Sequence changes in a minibinder against inosine-5'-monophosphate dehydrogenase

The target was a bacterial inosine-5'-monophosphate dehydrogenase, possibly a single domain of it.

Target sequence: MQSTTVKDWMKDLVVFINPDATVTEGLALMRHRYSDSLIIEKTSDNAAYGIVTSIDISDKIVAQGKNPAETKMRELMVSPVITVPLNMVIGECADLMLKHHIHHLPVADNSGNIVGMISSSDFLVVAEAMGTNFKERSLH

Starting binder sequence: MDEYDETVLEYLREVRRALERISGGPTIADFFFAIHTFQRYRRIFKYLSRNSESRAYRRIDRAYFLLVRRLERNAERRAEEEERRERR

Predicted starting complex, target first:
């Protein structure tokens, strides 16, 4: 499958939030941006990006009875994030995510900057495109 | 003349609906609906055109770029307004 890398299929609008923002602020951002994940920004005290997903909030806030207005994003995040490079073949990325039970995976450039997000739902888009015919001048 | 199968025509209709949602005073929900729609279909059309020129892809890609720019500017303006209110 030509031109089929993570770069080709990732969401390139990444939603970032400060680690000192409250979970309430994170929930509002997720709702307003239609995103079920947030990248937690690096700070002077935390040199690695983090990630928080809607599942993390369910498990850590709701199940544990924490007050989201008094809980910081840094307290929920998984850090450091595991990332994939832009040039990874999309099929390899899907296989990696399946084997490790990962549903959201940030995409990093060679400098370590987060430039995208690939998720399980993006593979549905890949599959749909693979099954779609495009009119071609290949007959006769 | 470009001819598309029925599935591709359905994709173009979805893109058209998104464009209509953002005309004439769109809500925040309308903006994000359009952004997600354009993001989905720009990727599909990029794949379908496979290294060839495609008017559909270029139009969708441009629409997505402009909407993301508008979102970023709105976020910057809201942050500046919040900062000013906190100082008063």
């Amino acid at each position: 499958m030509q031109s089929t890398t993570v770069k080709d299929w990732m969401k390139d609008l990444v939603v970032f939030i400060n680690p000192d923002a409250t979970v309430t602020e994170g929930l509002a951002l997720m709702r307003h941006r239609y995103s079920d994940s947030l990248i937690i920004e690096k700070t002077s005290d935390n040199a690695a990006y983090g990630i928080v997903t809607s599942i993390d909030i369910s498990d850590k806030i709701v199940a544990q009875g924490k007050n989201p207005a008094e809980t910081k994003m840094r307290e929920l995040m998984v850090s450091p994030v595991i990332t994939v490079p832009l040039n990874m073949v999309i099929g390899e990325c899907a296989d990696l995510m399946l084997k490790h039970h990962i549903h959201h995976l940030p995409v990093a450039d060679n400098s370590g900057n987060i430039v995208g997000m690939i998720s399980s739902s993006d593979f549905l888009v890949v599959a749909e495109a693979m099954g779609t015919n495009f009119k071609e001048r290949s007959l006769h | 003349m470009d001819e598309y199968d029925e599935t591709v025509l359905e994709y173009l209709r979805e893109v058209r609906r998104a464009l209509e949602r953002i005309s004439g005073g769109p809500t925040i929900a309308d903006f994000f609906f359009a952004i997600h729609t354009f993001q989905r279909y720009r990727r599909i059309f990029k794949y379908l055109s496979r290294n060839s020129e495609s008017r559909a892809y270029r139009r969708i890609d441009r629409a997505y770029f402009l909407l993301v720019r508008r979102l970023e500017r709105n976020a910057e303006r809201r942050a500046e307004e919040e900062e000013r209110r906190e100082r008063r």

All structures and outcomes here were computed, so each verdict is a prediction and not a laboratory measurement.

The first variant combined Phe32Leu and Arg43Gln in the binder's second helix. Phe32 had rested against target His32, Arg33 and Tyr34, while Arg43 had formed a salt bridge with target Asp122, packed against target Trp9 and hydrogen-bonded to its backbone. The variant's predicted engagement with the target faded sharply. No reliable pose emerged. Losing either the aromatic ring or the positive charge could have been responsible.

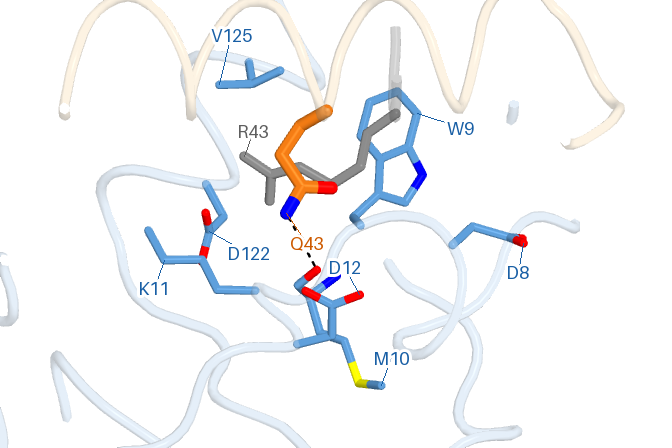
Arg43Gln near target Trp9, Asp12 and Asp122, with the old side chain in gray, the new one in orange and target residues in blue. Each close-up shows one of several predicted models, with close polar atoms joined by dashes; the description keeps to bonds found in a majority of the models.

Arg40Lys changed a second-helix residue that lay against target Val125 and paired with target Glu128. Introducing it raised the binder's predicted affinity. Lysine kept both interactions, and binder Gln39 gained a hydrogen bond to the backbone of target Asp12. The slimmer cation may have let the helix settle more closely. This became the best design so far.

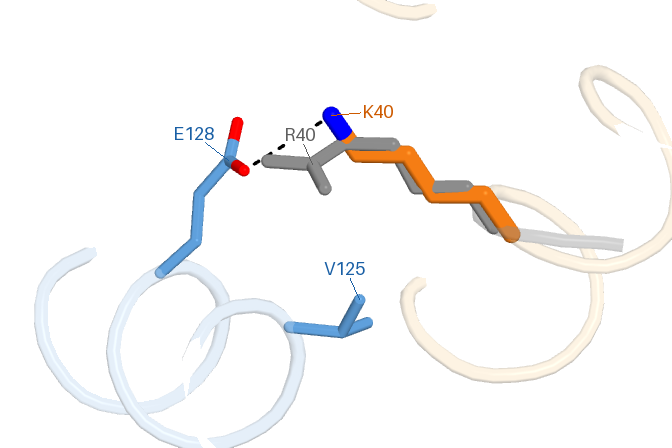
Arg40Lys beside target Val125 and Glu128.

Tyr4Phe and Glu53Leu came together. Tyr4, in the first helix, had no consistent target contact at this stage, and Glu53, in the loop after the second helix, only grazed target His140. With both introduced, predicted affinity fell steeply. The complex could not be modelled with confidence, which such sparse contacts did not explain.

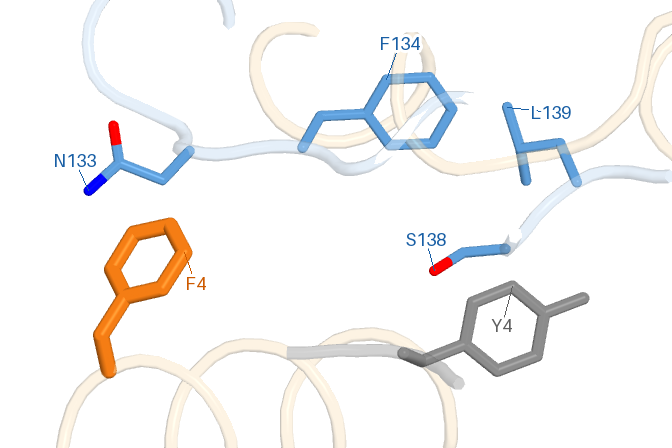
Tyr4Phe, overlaid on the earlier design's pose, near target Asn133, Phe134, Ser138 and Leu139.

Glu72Leu replaced a third-helix residue that made no lasting contact with the target. Following the swap, the binder was expected to bind far less tightly. It had no dependable pose. The contacts offered no reason, though removing a charge may have disturbed the binder's own helices.

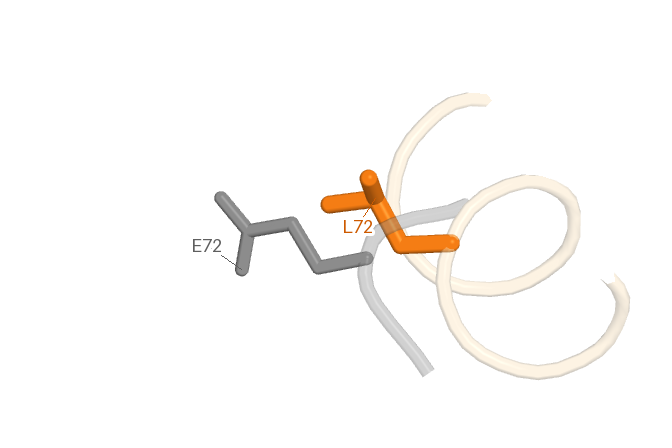
Glu72Leu, overlaid on the earlier design's pose, with no target residue near enough to draw.

The next variant carried Tyr11Phe and Leu48Lys. Tyr11, in the first helix, had packed against and hydrogen-bonded to target Glu128 and Thr132, and Leu48, in the second, had touched target Thr132 and Phe134. When these swaps entered the best design so far, predicted binding was greatly weakened. The model could not place the binder reliably. One swap removed a hydrogen-bonding hydroxyl and the other put a charge on a largely nonpolar patch, so either was a plausible cause.

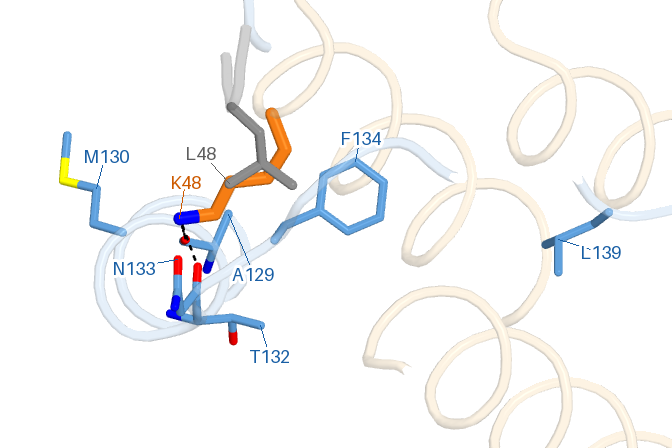
Leu48Lys among target Ala129, Thr132, Asn133 and Phe134.

Glu53Pro altered the loop residue that brushed target His140. This variant's modelled engagement remained about steady. Proline made no persistent target contact, although binder Tyr47 picked up target Ser3. The loop apparently tolerated a rigid residue, but the swap was not kept.

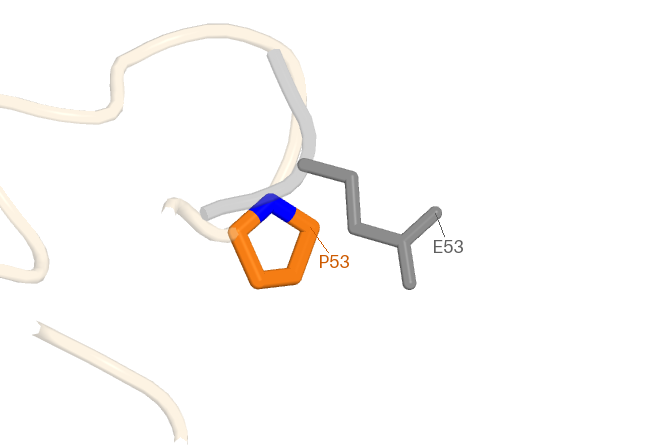
Glu53Pro, with no target residue near enough to draw.

Phe45Leu shrank a second-helix residue with no regular target contact. Introducing it lowered predicted affinity. Leucine did not engage the target either, but binder Arg42 lost its salt bridge to target Asp12, and binder Tyr11 stopped packing on target Thr132. Binder Gln39 traded its backbone bond with target Asp12 for another hydrogen bond to that residue. Phe45 may have braced the helices that presented these side chains.

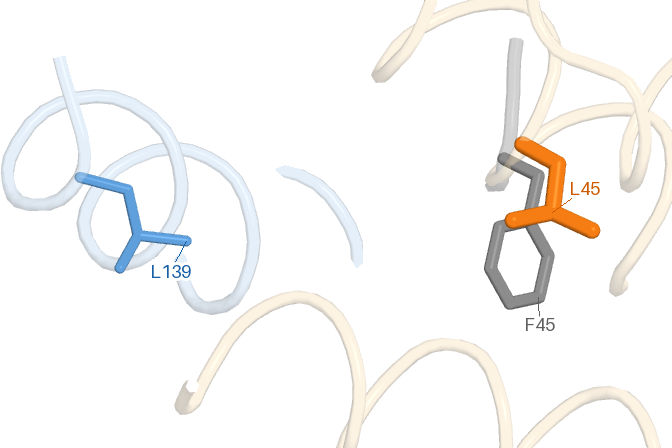
Phe45Leu near target Leu139.

Tyr11Asp replaced the binder ring that lay on target Glu128 and Thr132 and hydrogen-bonded to both. With it introduced, computed affinity fell. Aspartate held no stable contact, and the pose shifted so that binder Tyr4 reached those target residues instead. A short acid was probably a poor partner for the glutamate, and Tyr4 did not make up the loss.

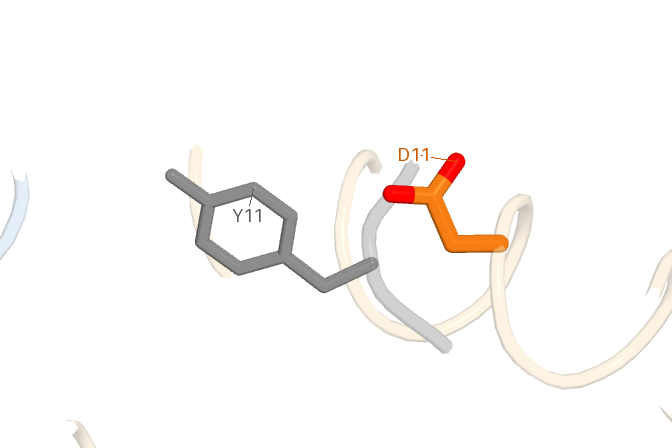
Tyr11Asp, with the old binder overlaid on the new pose and no target residue near enough to draw.

Glu3Asp shortened a first-helix residue that only skimmed target Lys135 and Arg137. Following the swap, the binder was predicted to bind about as tightly as the best design so far. Aspartate lost those faint contacts, which had presumably contributed little in this pose. The swap was not carried forward.

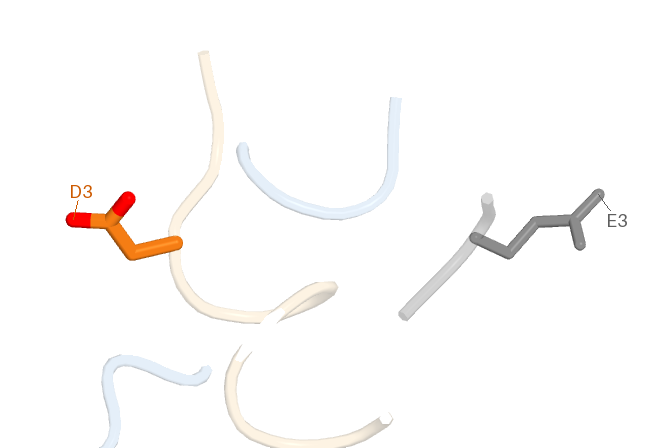
Glu3Asp, with the old binder overlaid on the new pose and no target residue near enough to draw.

Ala29Arg and Ile44Met both fell in the second helix, where Ala29 had just reached target Tyr34 and Ile44 had sat on target Val125 and Ala129. When they were introduced, modelled binding was severely weakened. No trustworthy pose was found. Flexible methionine may have fitted the nonpolar patch less well than branched isoleucine, but the two swaps could not be separated.

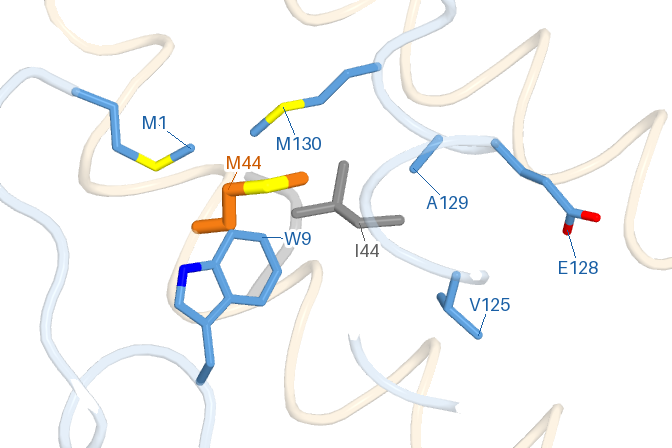
Ile44Met near target Trp9, Val125, Glu128 and Ala129.

Val8Ile was paired with Ala56Gly. Val8, in the first helix, had packed against target Phe134, while Ala56, in the third, had no settled target contact. The variant's predicted engagement faded. Ile8 only grazed target Thr132, Gly56 stayed clear of the target, and the binder shifted, losing the salt bridge from its Lys46 to target Asp8. Extra bulk at position 8 or a helix loosened by glycine could have moved it.

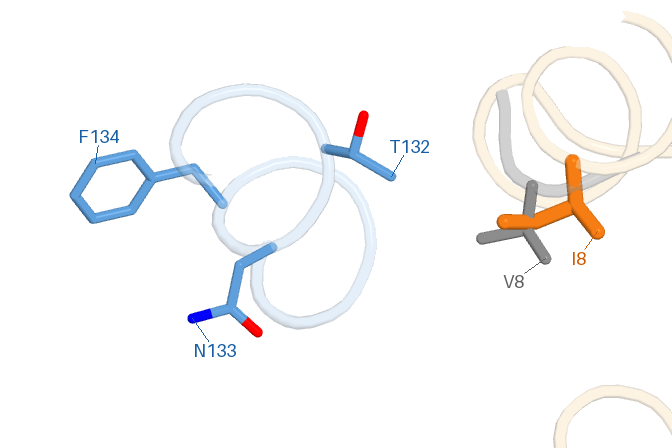
Val8Ile near target Thr132, Asn133 and Phe134.

Tyr47Ile changed a second-helix residue that nestled against target Thr4, Trp9 and Ala129. Introducing it greatly lowered predicted affinity. The binder no longer had a well-defined pose. A shorter, branched side chain probably could not span the surface that the flat ring had covered.

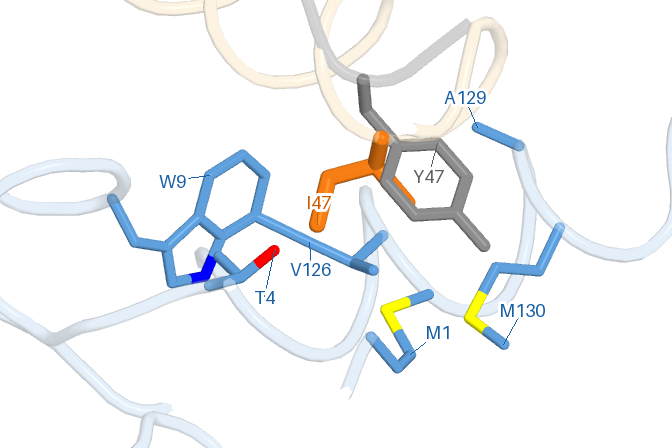
Tyr47Ile near target Met1, Thr4, Trp9 and Ala129.

Gln39Asp replaced a second-helix residue that touched target Lys11 and hydrogen-bonded to the backbone of target Asp12. With it introduced, expected affinity fell. The new aspartate sat close to target Asp12, and binder Arg43 ended up near target Lys11. Repulsion between these like charges, along with the lost hydrogen bond, was the likely cost.

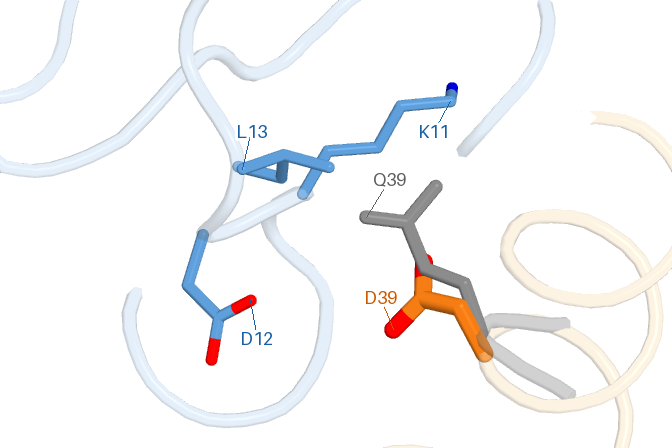
Gln39Asp beside target Lys11, Asp12 and Leu13.

Tyr47Phe was combined with Asp61Tyr. Tyr47 had contacted target Thr4, Trp9 and Ala129, whereas Asp61, in the third helix, had no sustained target contact. Following these swaps, the binder was predicted to bind more tightly. The pose shifted, and Phe47 settled among target Met1, Ser3, Trp9, Ala129, Met130 and Asn133, while Tyr61 just brushed target Glu136. Binder Thr7 gained a hydrogen bond to target Lys135, though binder Phe32 left target Tyr34. A ring without a hydroxyl may have suited this mostly nonpolar pocket, but neither swap was tested alone. Both were carried forward.

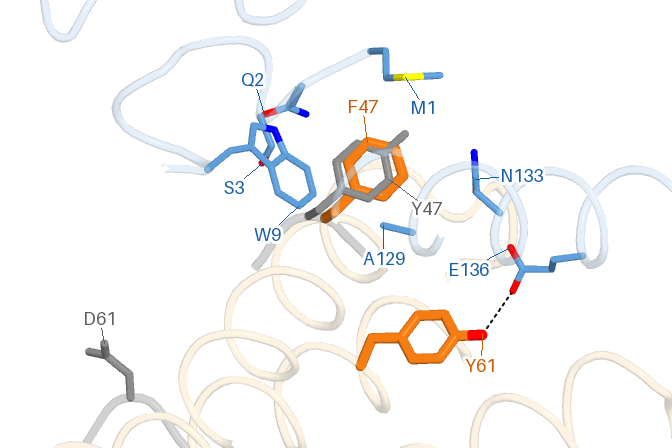
Tyr47Phe and Asp61Tyr, with target Met1, Ser3, Trp9, Ala129, Asn133 and Glu136.

Ala29Arg and Glu53Pro were then tried together. Binder Ala29 lay at the fringe of target Arg31, His32 and Tyr34, and binder Glu53 now packed against target Arg137 and formed a salt bridge with it. When both entered the best design so far, predicted binding was greatly improved. Arg29 hydrogen-bonded to the backbone of target Arg31 and to target Tyr34, on which it also packed. Pro53 rested against target Glu136 and Arg137, and binder Tyr11 regained its hydrogen bond to target Glu128. Arginine's reach and proline's rigidity may have secured opposite ends of the second helix. Proline alone had been neutral and arginine had done poorly alongside Ile44Met, but both results came from an earlier design and did not settle the credit. Both swaps were kept.

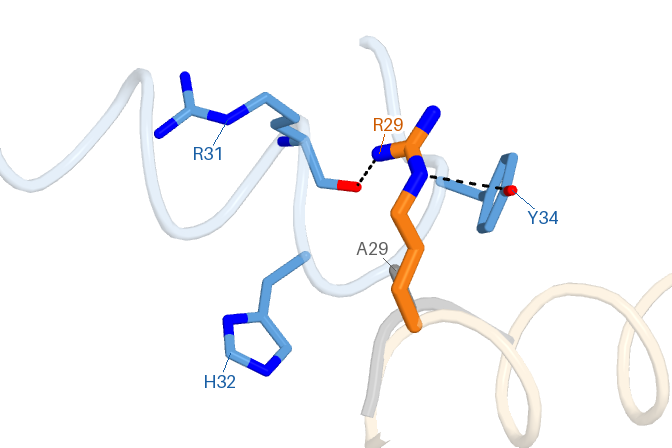
Ala29Arg beside target Arg31, His32 and Tyr34.

Asn51Glu changed the end of the second helix, where Asn51 touched target Met1, hydrogen-bonded to the backbone of target Gln2 and used its own backbone to bond with target Arg137. The variant's computed engagement faded. Glutamate kept only the bond to target Arg137, and a new salt bridge from binder Arg50 to target Asp8 did not compensate. The short, neutral amide, which can donate a hydrogen bond, probably suited the target's N-terminus better.

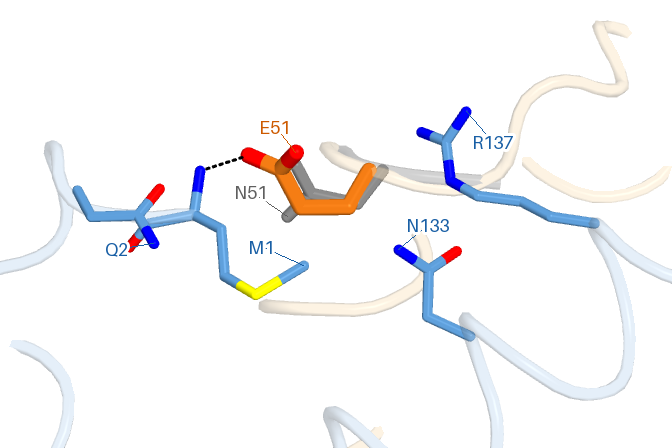
Asn51Glu near target Met1, Gln2, Asn133 and Arg137.

Pro53Leu replaced the loop proline that leaned on target Glu136 and Arg137. Introducing it lowered predicted affinity sharply. Leucine touched target His140 and made a backbone hydrogen bond to target Glu136, but binder Tyr4 lost its bond to that glutamate and binder Gln39 let go of target Lys11 and Asp12. A bulkier residue in a looser loop may have unsettled the wider interface. Leucine here had also been part of an earlier poor variant.

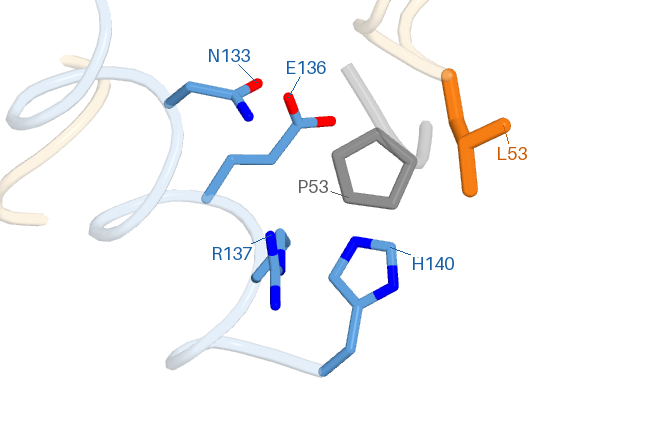
Pro53Leu near target Asn133, Glu136, Arg137 and His140.

Arg29Pro came with Phe47Tyr. Binder Arg29 had held target Arg31 and Tyr34, and binder Phe47 had filled the pocket around target Met1, Trp9 and Met130. With both introduced, modelled affinity dropped a long way. Pro29 touched only target His32, Tyr47 kept the pocket except for target Met1, and binder Tyr11 and Ile44 both lost target Glu128. The missing arginine hydrogen bonds were a plausible cause, but the restored hydroxyl could also have contributed.

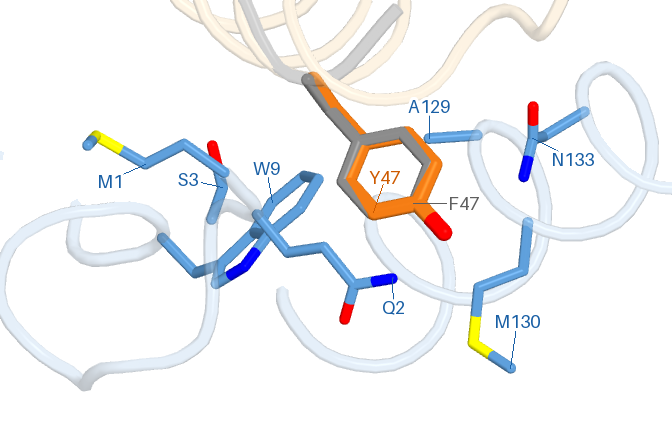
Phe47Tyr among target Met1, Ser3, Trp9, Ala129, Met130 and Asn133.

Glu3Ala removed a binder side chain that by now lay against target Lys135 and formed a salt bridge with it. Following the swap, the binder was expected to bind less tightly. Alanine had no lasting contact, and binder Tyr11 stopped packing on target Thr132. Position 3 had tolerated aspartate when it scarcely reached the target, but in this pose the charge pair seemed to matter.

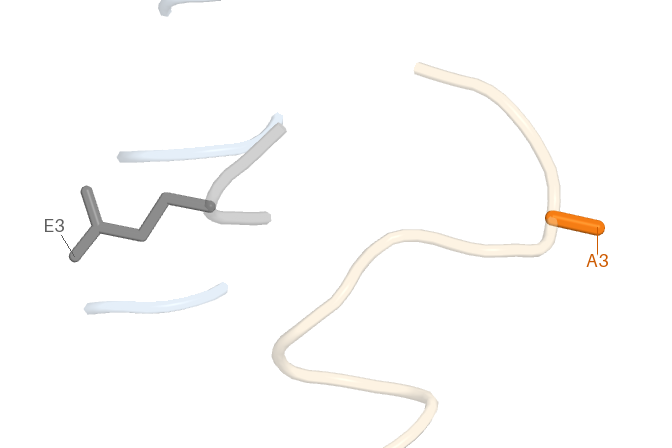
Glu3Ala, with the old binder overlaid on the new pose and no target residue near enough to draw.

The best design overall carried Ala29Arg, Arg40Lys, Tyr47Phe, Glu53Pro and Asp61Tyr. It was predicted to bind far better than the starting binder, with a confidently modelled interface.

Final binder sequence: MDEYDETVLEYLREVRRALERISGGPTIRDFFFAIHTFQKYRRIFKFLSRNSPSRAYRRIYRAYFLLVRRLERNAERRAEEEERRERR

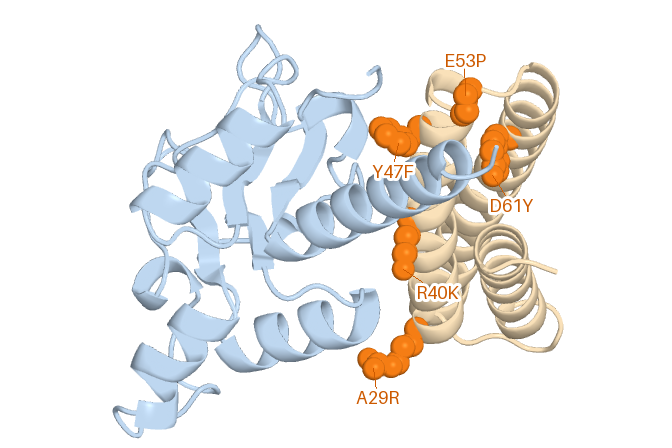
The whole final complex, with the target in pale blue, the binder in pale orange and the side chains that differ from the start as orange spheres.

The predictions favored an interface carried by the binder's second helix. Its nonpolar center had an aromatic ring at 47, phenylalanine in the best design, against target Trp9, Ala129 and Met130, flanked by Ile44 and Leu48. Positive residues met the target's acids: binder Lys40 with Glu128, Arg42 with Asp12 and Arg43 with Asp122. Neutral amides at binder positions 39 and 51 bonded to the target backbone. At one end, binder Arg29, Phe32 and His36 covered target Arg31 to Tyr34, and at the other, binder Pro53 lay on target Glu136 and Arg137. In the first helix, the predictions favored tyrosine at 11 for target Glu128 and Thr132, and glutamate at 3 for target Lys135. The case for positions 29, 32, 43, 44 and 48 rested on contacts and paired swaps, and that for 36 and 42 on contacts alone.

The predictions went against acids at binder positions 11, 39 and 51, isoleucine at 47, leucine at 53 and alanine at 3. They also disfavored leucine in place of binder Phe45 or Glu72, so a residue without a steady target contact was not necessarily free to change.